# Fitting a nanobody to the helix and strand edge of an HMA domain

The surface this nanobody covered was a helix lying beside the exposed edge of a beta strand, on an HMA domain-containing protein from Mycobacteriaceae. All structures and binding effects described here were computed, not measured.

Target sequence: MSQQTFMVTGLHCQSCVRVVSGALTELPGVGAVEVDLDAEGASAVRVDTAAHLTTEQVRAALADEGDYIVVS

Starting nanobody: EVQLVESGGGVVQPGGSLRLSCAASGFPSIPKIMYWYRQAAGIERELIASITDGGATRYVDSVKGRFTISRDNSENTMYLQMNSLRAEDTGLYYCAAPTFTLRTPNHHRADIYWGQGTLVTVSS

Predicted starting complex, target first:
Amino acid sequence: MSQQTFMVTGLHCQSCVRVVSGALTELPGVGAVEVDLDAEGASAVRVDTAAHLTTEQVRAALADEGDYIVVS
Amino acid sequence: EVQLVESGGGVVQPGGSLRLSCAASGFPSIPKIMYWYRQAAGIERELIASITDGGATRYVDSVKGRFTISRDNSENTMYLQMNSLRAEDTGLYYCAAPTFTLRTPNHHRADIYWGQGTLVTVSS
């Protein structure tokens, strides 16, 4: 397992964090997700994964859940 | 210790039925969502169905109308009723569930847990 970090805007509360974390745990190879919530800006979303995730994979996973923007 | 234990797999003929169970234990609270995945030989695991603690269900198209996911929150057990089984349903069936932990108001963690799998073989 290695860890990748994505900066994501649009996470404003615990329910948003659960939605984002749930969507990412469904991706192949993901074992854990940690979120440092910043409701006013970009939250750090750290993903423990056995496979490299592209920004496009993460954007696609989040697109069906709401207005979550991966900024890095 | 968090555990998920699947049971109910076996050998059936095409058109047959099986009911799988997944017993969850050691979770700090009942899982907010539980999943069934399957894996045929040489292929990635695929998510086939999910169910929330409120009973909302989702299915992939290949199993809609044939499989029914359910859960009993008092027993912390999830079920998969599989009807009209086909040879392509052969595989190892896993249950999975995340935990969600709040370490501080702004620091959240989700961990995914897996069972060992139960084998379903559909052959004539």

Residues are numbered sequentially along each chain, not by an antibody scheme. The target's helix presented Q14, V17, R18, T25 and E26, while its strand carried the acidic E34 and D36. The binder's CDR3 ran along that strand, with N106, H108, A110 and I112 making backbone hydrogen bonds to target L37, V35, V33 and G31, respectively.

Each design below made swaps in the best binder so far, called the reference.

## 1. F to H at position 100, H to F at position 107

Predicted affinity fell far below that of the starting reference. Binder F100 had packed against target R18, while H107 only grazed the strand. The new design had no reliable pose, so neither swap could be singled out.

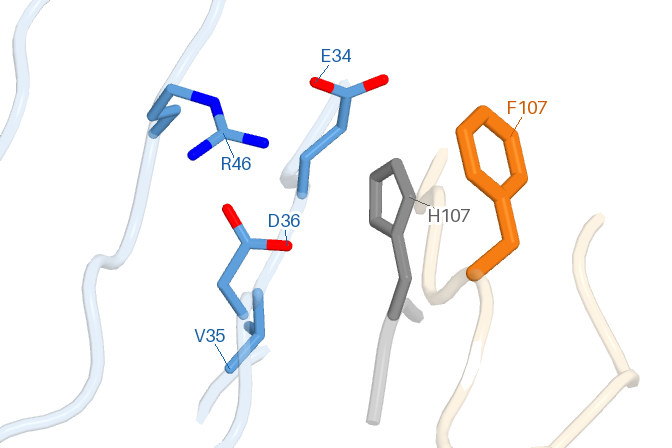
H to F at position 107, overlaid on the reference pose near target E34, D36 and R46, with the old side chain gray, the new one orange and target residues blue. The close-ups each come from a single predicted structure, whose polar contacts are dashed; the text goes by what most predictions agree on, which may be fewer bonds.

## 2. H to L at position 108

This design was expected to bind more avidly, and it became the reference. Histidine had rested against target Q14 and V17. Leucine packed against V17 and R18 and kept the backbone bond to target V35, while binder P105 gained a backbone hydrogen bond to target Q14. A nonpolar side chain plausibly suited the valine and the hydrocarbon stem of the arginine.

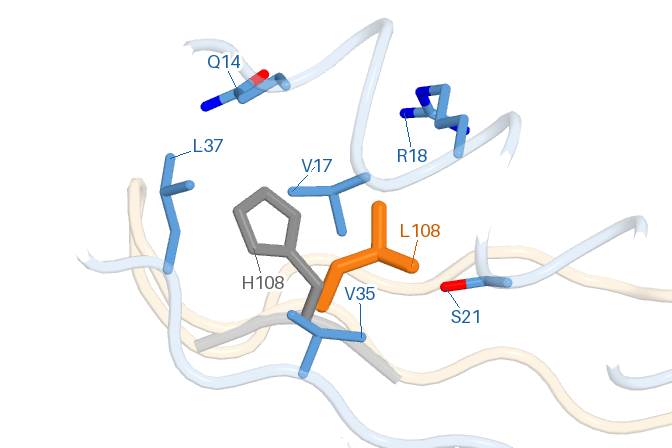
H to L at position 108, with target Q14, V17, R18 and V35.

## 3. L to I at position 108

With isoleucine introduced, the computed verdict was impaired binding. The contacts with target V17 and V35 survived, but the packing against R18 did not. Isoleucine branches closer to the backbone than leucine, which may have kept its bulk from reaching the arginine.

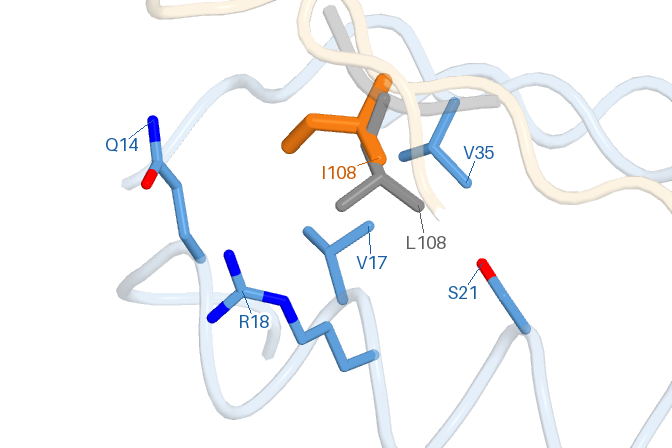
L to I at position 108, with target V17, R18 and V35.

## 4. R to K at position 109, I to L at position 112

Following these swaps, the modelled complex was far less stable. Binder R109 had formed a salt bridge with target E34, and I112 had nestled against target T25 and G31. Both swaps looked chemically mild, yet no dependable pose emerged to explain the loss.

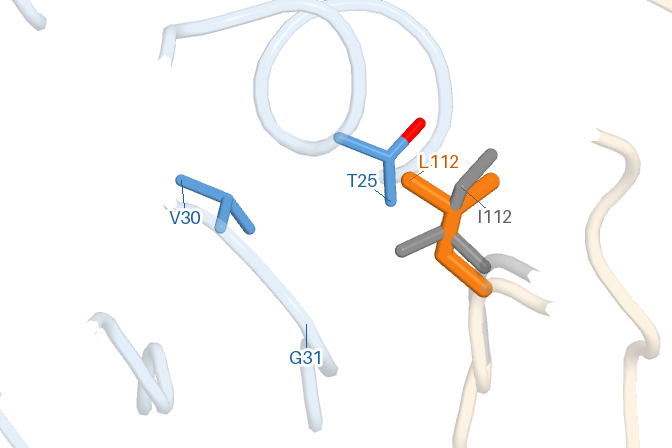
I to L at position 112, with target T25, V30 and G31.

## 5. I to Y at position 112

Predicted affinity dropped sharply. Tyrosine kept isoleucine's contacts, added packing against target S21 and hydrogen-bonded to the backbone of S21 and G22. Binder Y37 also gained a hydrogen bond to target T25, but binder Y35 lost its hold on target E26. The large ring may have unsettled the surrounding fit despite the added contacts.

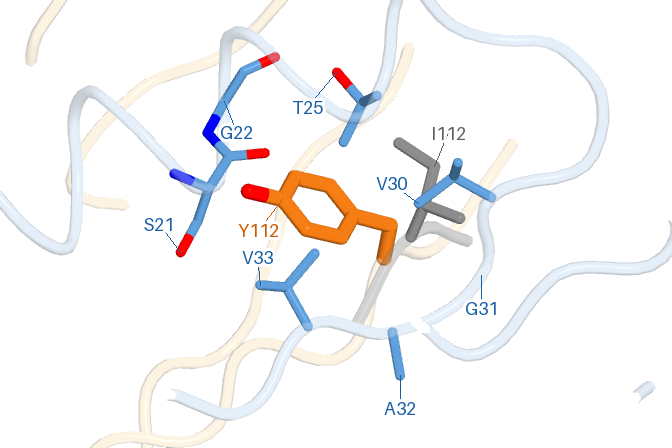
I to Y at position 112, with target S21, G22, T25 and G31.

## 6. A to L at position 110, I to Y at position 112

This design was expected to bind far less avidly, and it had no trustworthy pose. Binder A110 and I112 had paired with the backbone of target V33 and G31. Tyrosine had already fared badly alone, so the result said little about leucine.

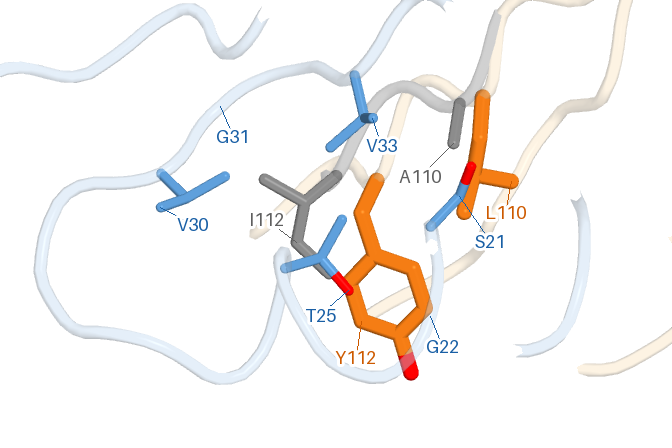
A to L at position 110 and I to Y at position 112, with target S21, T25, G31 and V33.

## 7. Y to F at position 35, R to I at position 58

The computed verdict was severely impaired binding. Phenylalanine lacks the hydroxyl that let binder Y35, in CDR1, hydrogen-bond to target E26. Binder R58, in CDR2, had only brushed target E65. With the new pose uncertain, the loss could not be assigned to either swap.

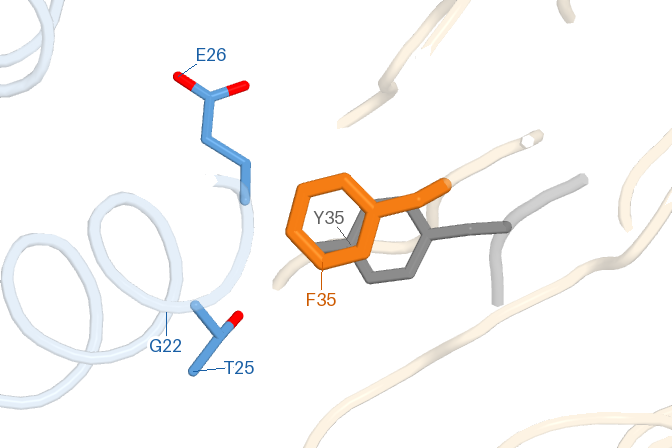
Y to F at position 35, with target G22, T25 and E26.

## 8. L to N at position 102, D to S at position 111

After these swaps, the predicted complex was much less stable. Binder L102 had leaned on target Q14, and D111 had lightly touched target G31 and A32. CDR3 lost a nonpolar side chain and a charge together, and no clear pose showed which mattered.

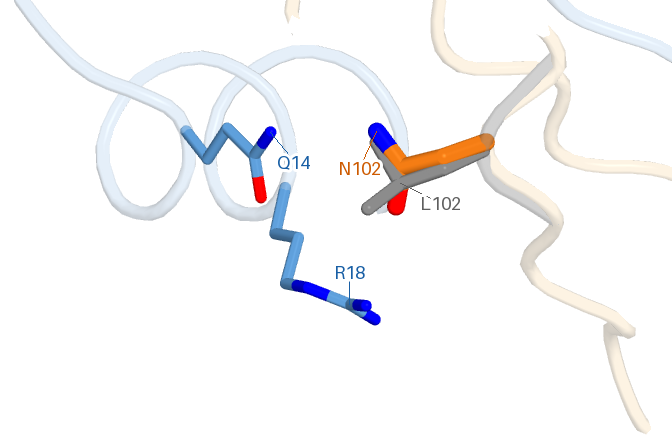
L to N at position 102, with target Q14 and R18.

## 9. R to G at position 109

Computed affinity fell steeply, and the binder could not be placed with confidence. Glycine removed the side chain that had formed a salt bridge with target E34. It probably also loosened a stretch of CDR3 that needed to lie extended along the strand.

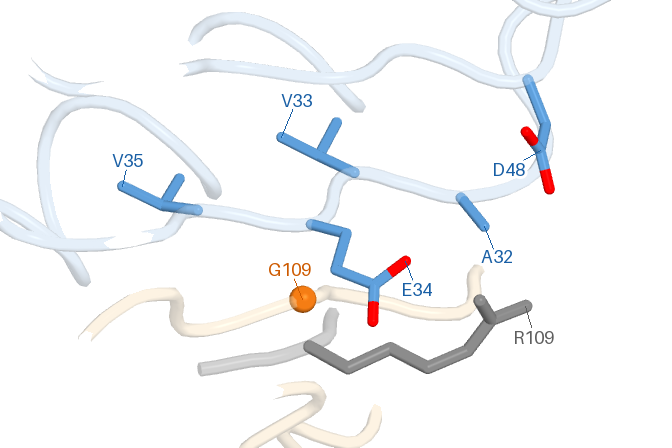
R to G at position 109, overlaid on the reference pose near target E34 and D48.

## 10. H to T at position 107

The threonine design was predicted to bind far more avidly, and it became the reference, carrying L108 along. Histidine had hydrogen-bonded to target E34 and packed against D36. Threonine reversed those roles, packing against E34 and bonding to D36. Its preference for strands and its short hydroxyl-bearing side chain likely suited this acidic edge.

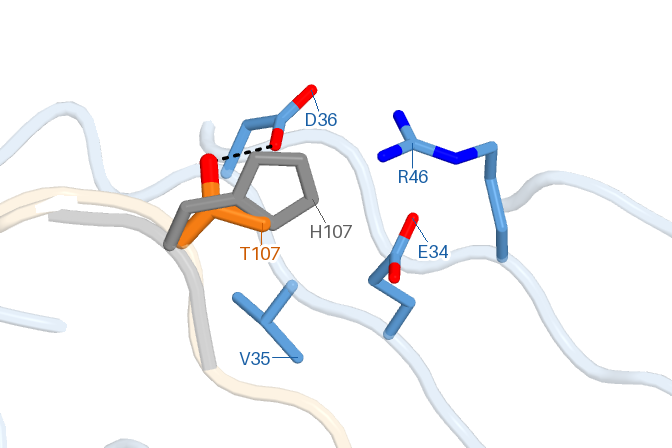
H to T at position 107, with target E34, V35, D36 and R46.

## 11. N to R at position 106, R to A at position 109

With both swaps introduced, modelled binding was badly impaired. Binder N106 had made a backbone bond to target L37, and R109 now formed salt bridges with target E34 and D48 in the reference. Losing that charge was a plausible cause, but the paired swaps and an unresolved pose left it unproven.

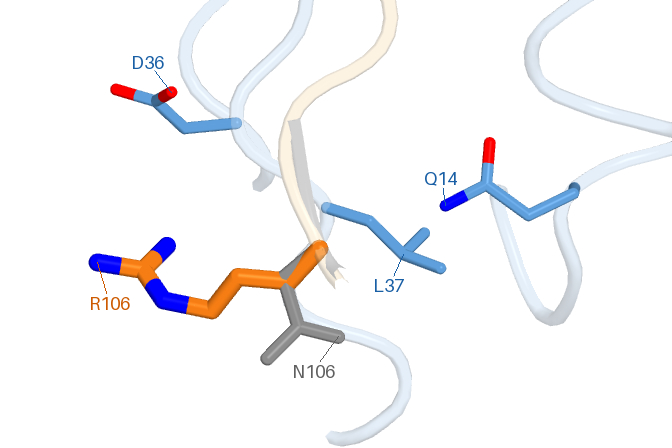
N to R at position 106, with target Q14, D36 and L37.

## 12. I to L at position 112

Following this swap, the computed complex was less stable. Leucine kept both the backbone bond and the packing at target G31, so the contacts did not explain the decline. Isoleucine's stronger preference for an extended backbone was one possible reason.

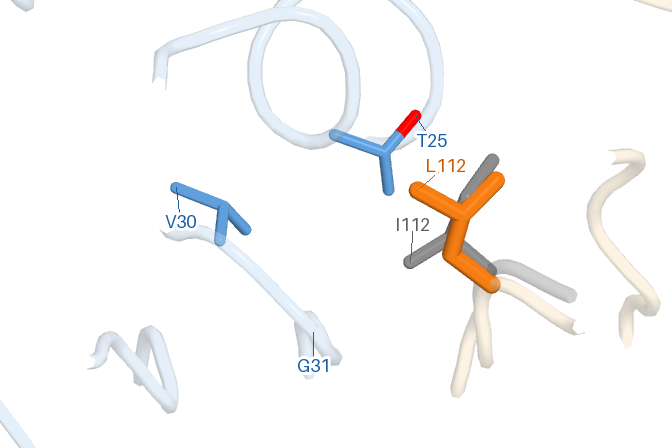
I to L at position 112, with target T25, V30 and G31.

## 13. Y to N at position 35

Predicted affinity diminished against the reference. Tyrosine had packed against target E26 and hydrogen-bonded to it, whereas asparagine, apparently too short, hardly reached it. Binder L102 also lost its packing against target Q14.

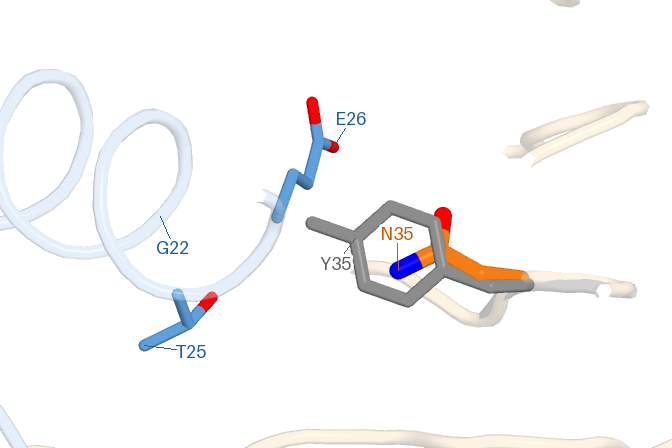
Y to N at position 35, with target G22, T25 and E26.

## 14. I to N at position 112

This design was expected to bind much less avidly. Asparagine kept the backbone bond to target G31 and added a hydrogen bond to the backbone of T25, but gave up the packing against G31. A polar amide seemed a poor substitute for a compact nonpolar group here.

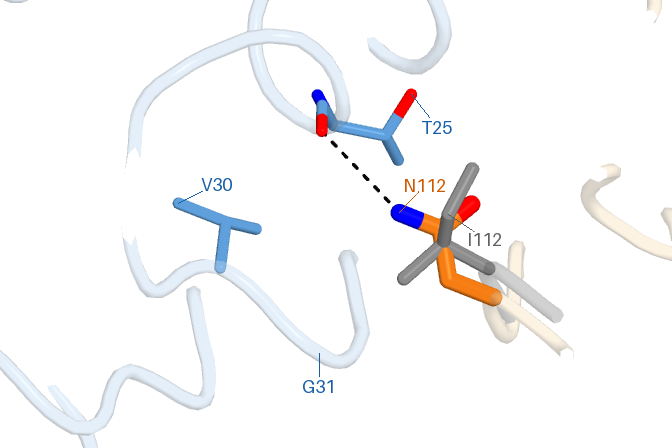
I to N at position 112, with target T25, V30 and G31.

## 15. A to L at position 110

The computed verdict for binding was essentially no change, so the reference kept alanine. Leucine preserved the backbone bond to target V33 and reached S21 and T25 on the helix, while binder L102 lost its packing against target Q14. Gain and loss may have cancelled out.

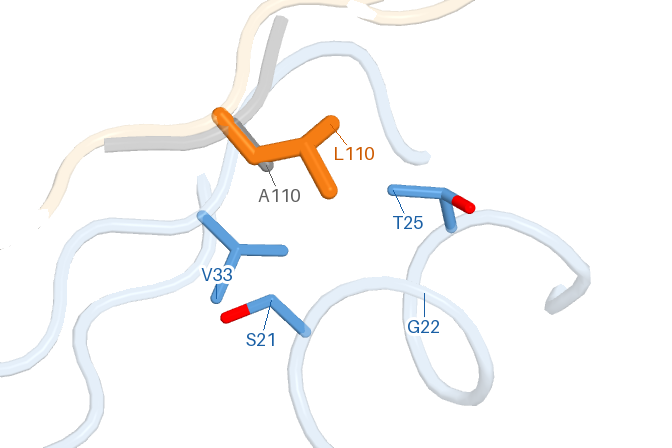
A to L at position 110, with target S21, T25 and V33.

## 16. K to D at position 32, P to L at position 98

Following these swaps, the modelled complex was more stable, and both entered the reference. Neither old residue had touched the target steadily. Now binder D32, in CDR1, formed a salt bridge with target R18, and L98, in CDR3, packed against target T25.

Binder Y35 lost its hydrogen bond to target E26, and L102 its packing against target Q14. The matched charge, the new nonpolar contact or both may have outweighed those losses.

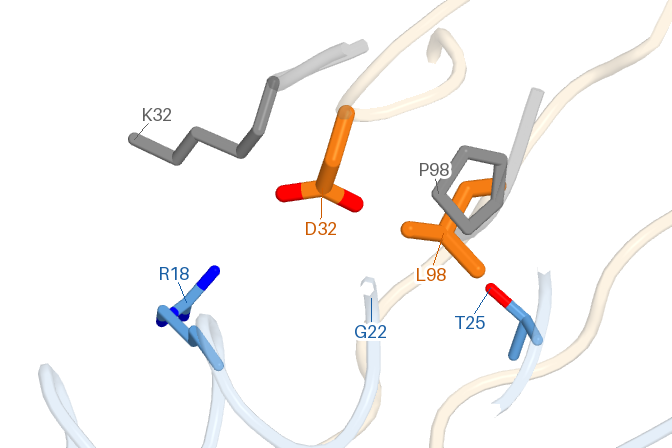
K to D at position 32 and P to L at position 98, with target R18, G22 and T25.

## 17. L to W at position 98, N to D at position 106

Predicted affinity fell far below the reference. Tryptophan lay against target G22 instead of T25, while aspartate kept the backbone bond to target L37. Binder Y35 regained its hydrogen bond to target E26, but P105 lost its bond to target Q14. The ring's bulk or a new negative charge near the acidic strand could have been responsible.

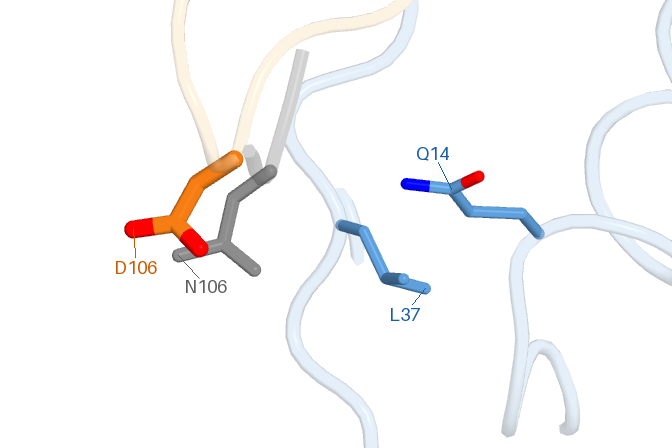
N to D at position 106, with target Q14 and L37.

## 18. L to V at position 108

The valine design was expected to bind less avidly. Like isoleucine, it held on to target V17 and V35 but lost the packing against R18, again suggesting too little reach. Binder R109 also lost its salt bridge with target E34.

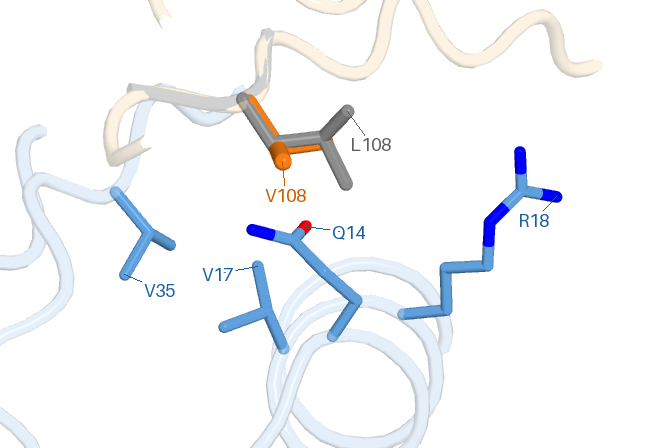
L to V at position 108, with target V17, R18 and V35.

## What this target wants from a binder

The best overall was design 16, predicted to bind far better than the start, with a confidently modelled interface. It carried K to D at position 32, P to L at position 98, H to T at position 107 and H to L at position 108.

Final nanobody: EVQLVESGGGVVQPGGSLRLSCAASGFPSIPDIMYWYRQAAGIERELIASITDGGATRYVDSVKGRFTISRDNSENTMYLQMNSLRAEDTGLYYCAALTFTLRTPNTLRADIYWGQGTLVTVSS

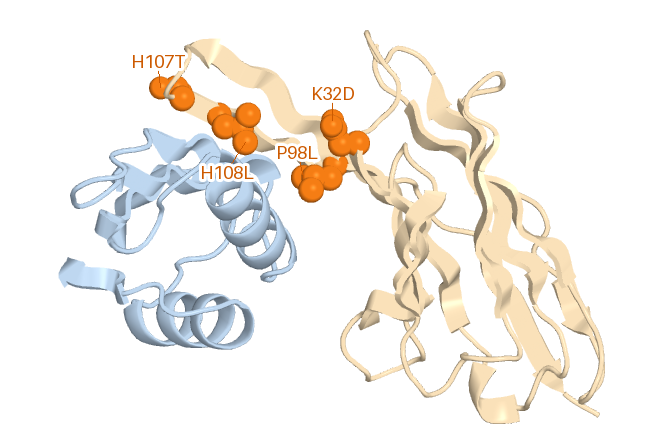
The final complex, with the target pale blue, the binder pale orange and the side chains that differ from the start as orange spheres.

Along the strand, the predictions favored a CDR3 that paired its backbone with the target through positions 106, 108, 110 and 112. Its side chains complemented the acidic surface: threonine at 107 bonded to target D36, arginine at 109 paired with target E34 and D48, and arginine at 103 also met E34.

Against the helix, they favored leucine at 108, the only residue tried there that packed against both target V17 and R18. Isoleucine at 112 outperformed leucine, asparagine and tyrosine, whereas position 110 accepted either alanine or leucine. Aspartate at 32 and leucine at 98 helped as a pair, facing target R18 and T25. Binder F100, P105 and R58 completed the interface at target R18, Q14 and E26, respectively, though none was tested alone.

The predictions argued against beta-branched residues at 108, stripping the arginine from 109 and shortening tyrosine to asparagine at 35, although the best design managed without that tyrosine's hydrogen bond. They also gave no reason to add bulk simply to gain contacts, which brought no benefit at 110 and a large penalty at 112.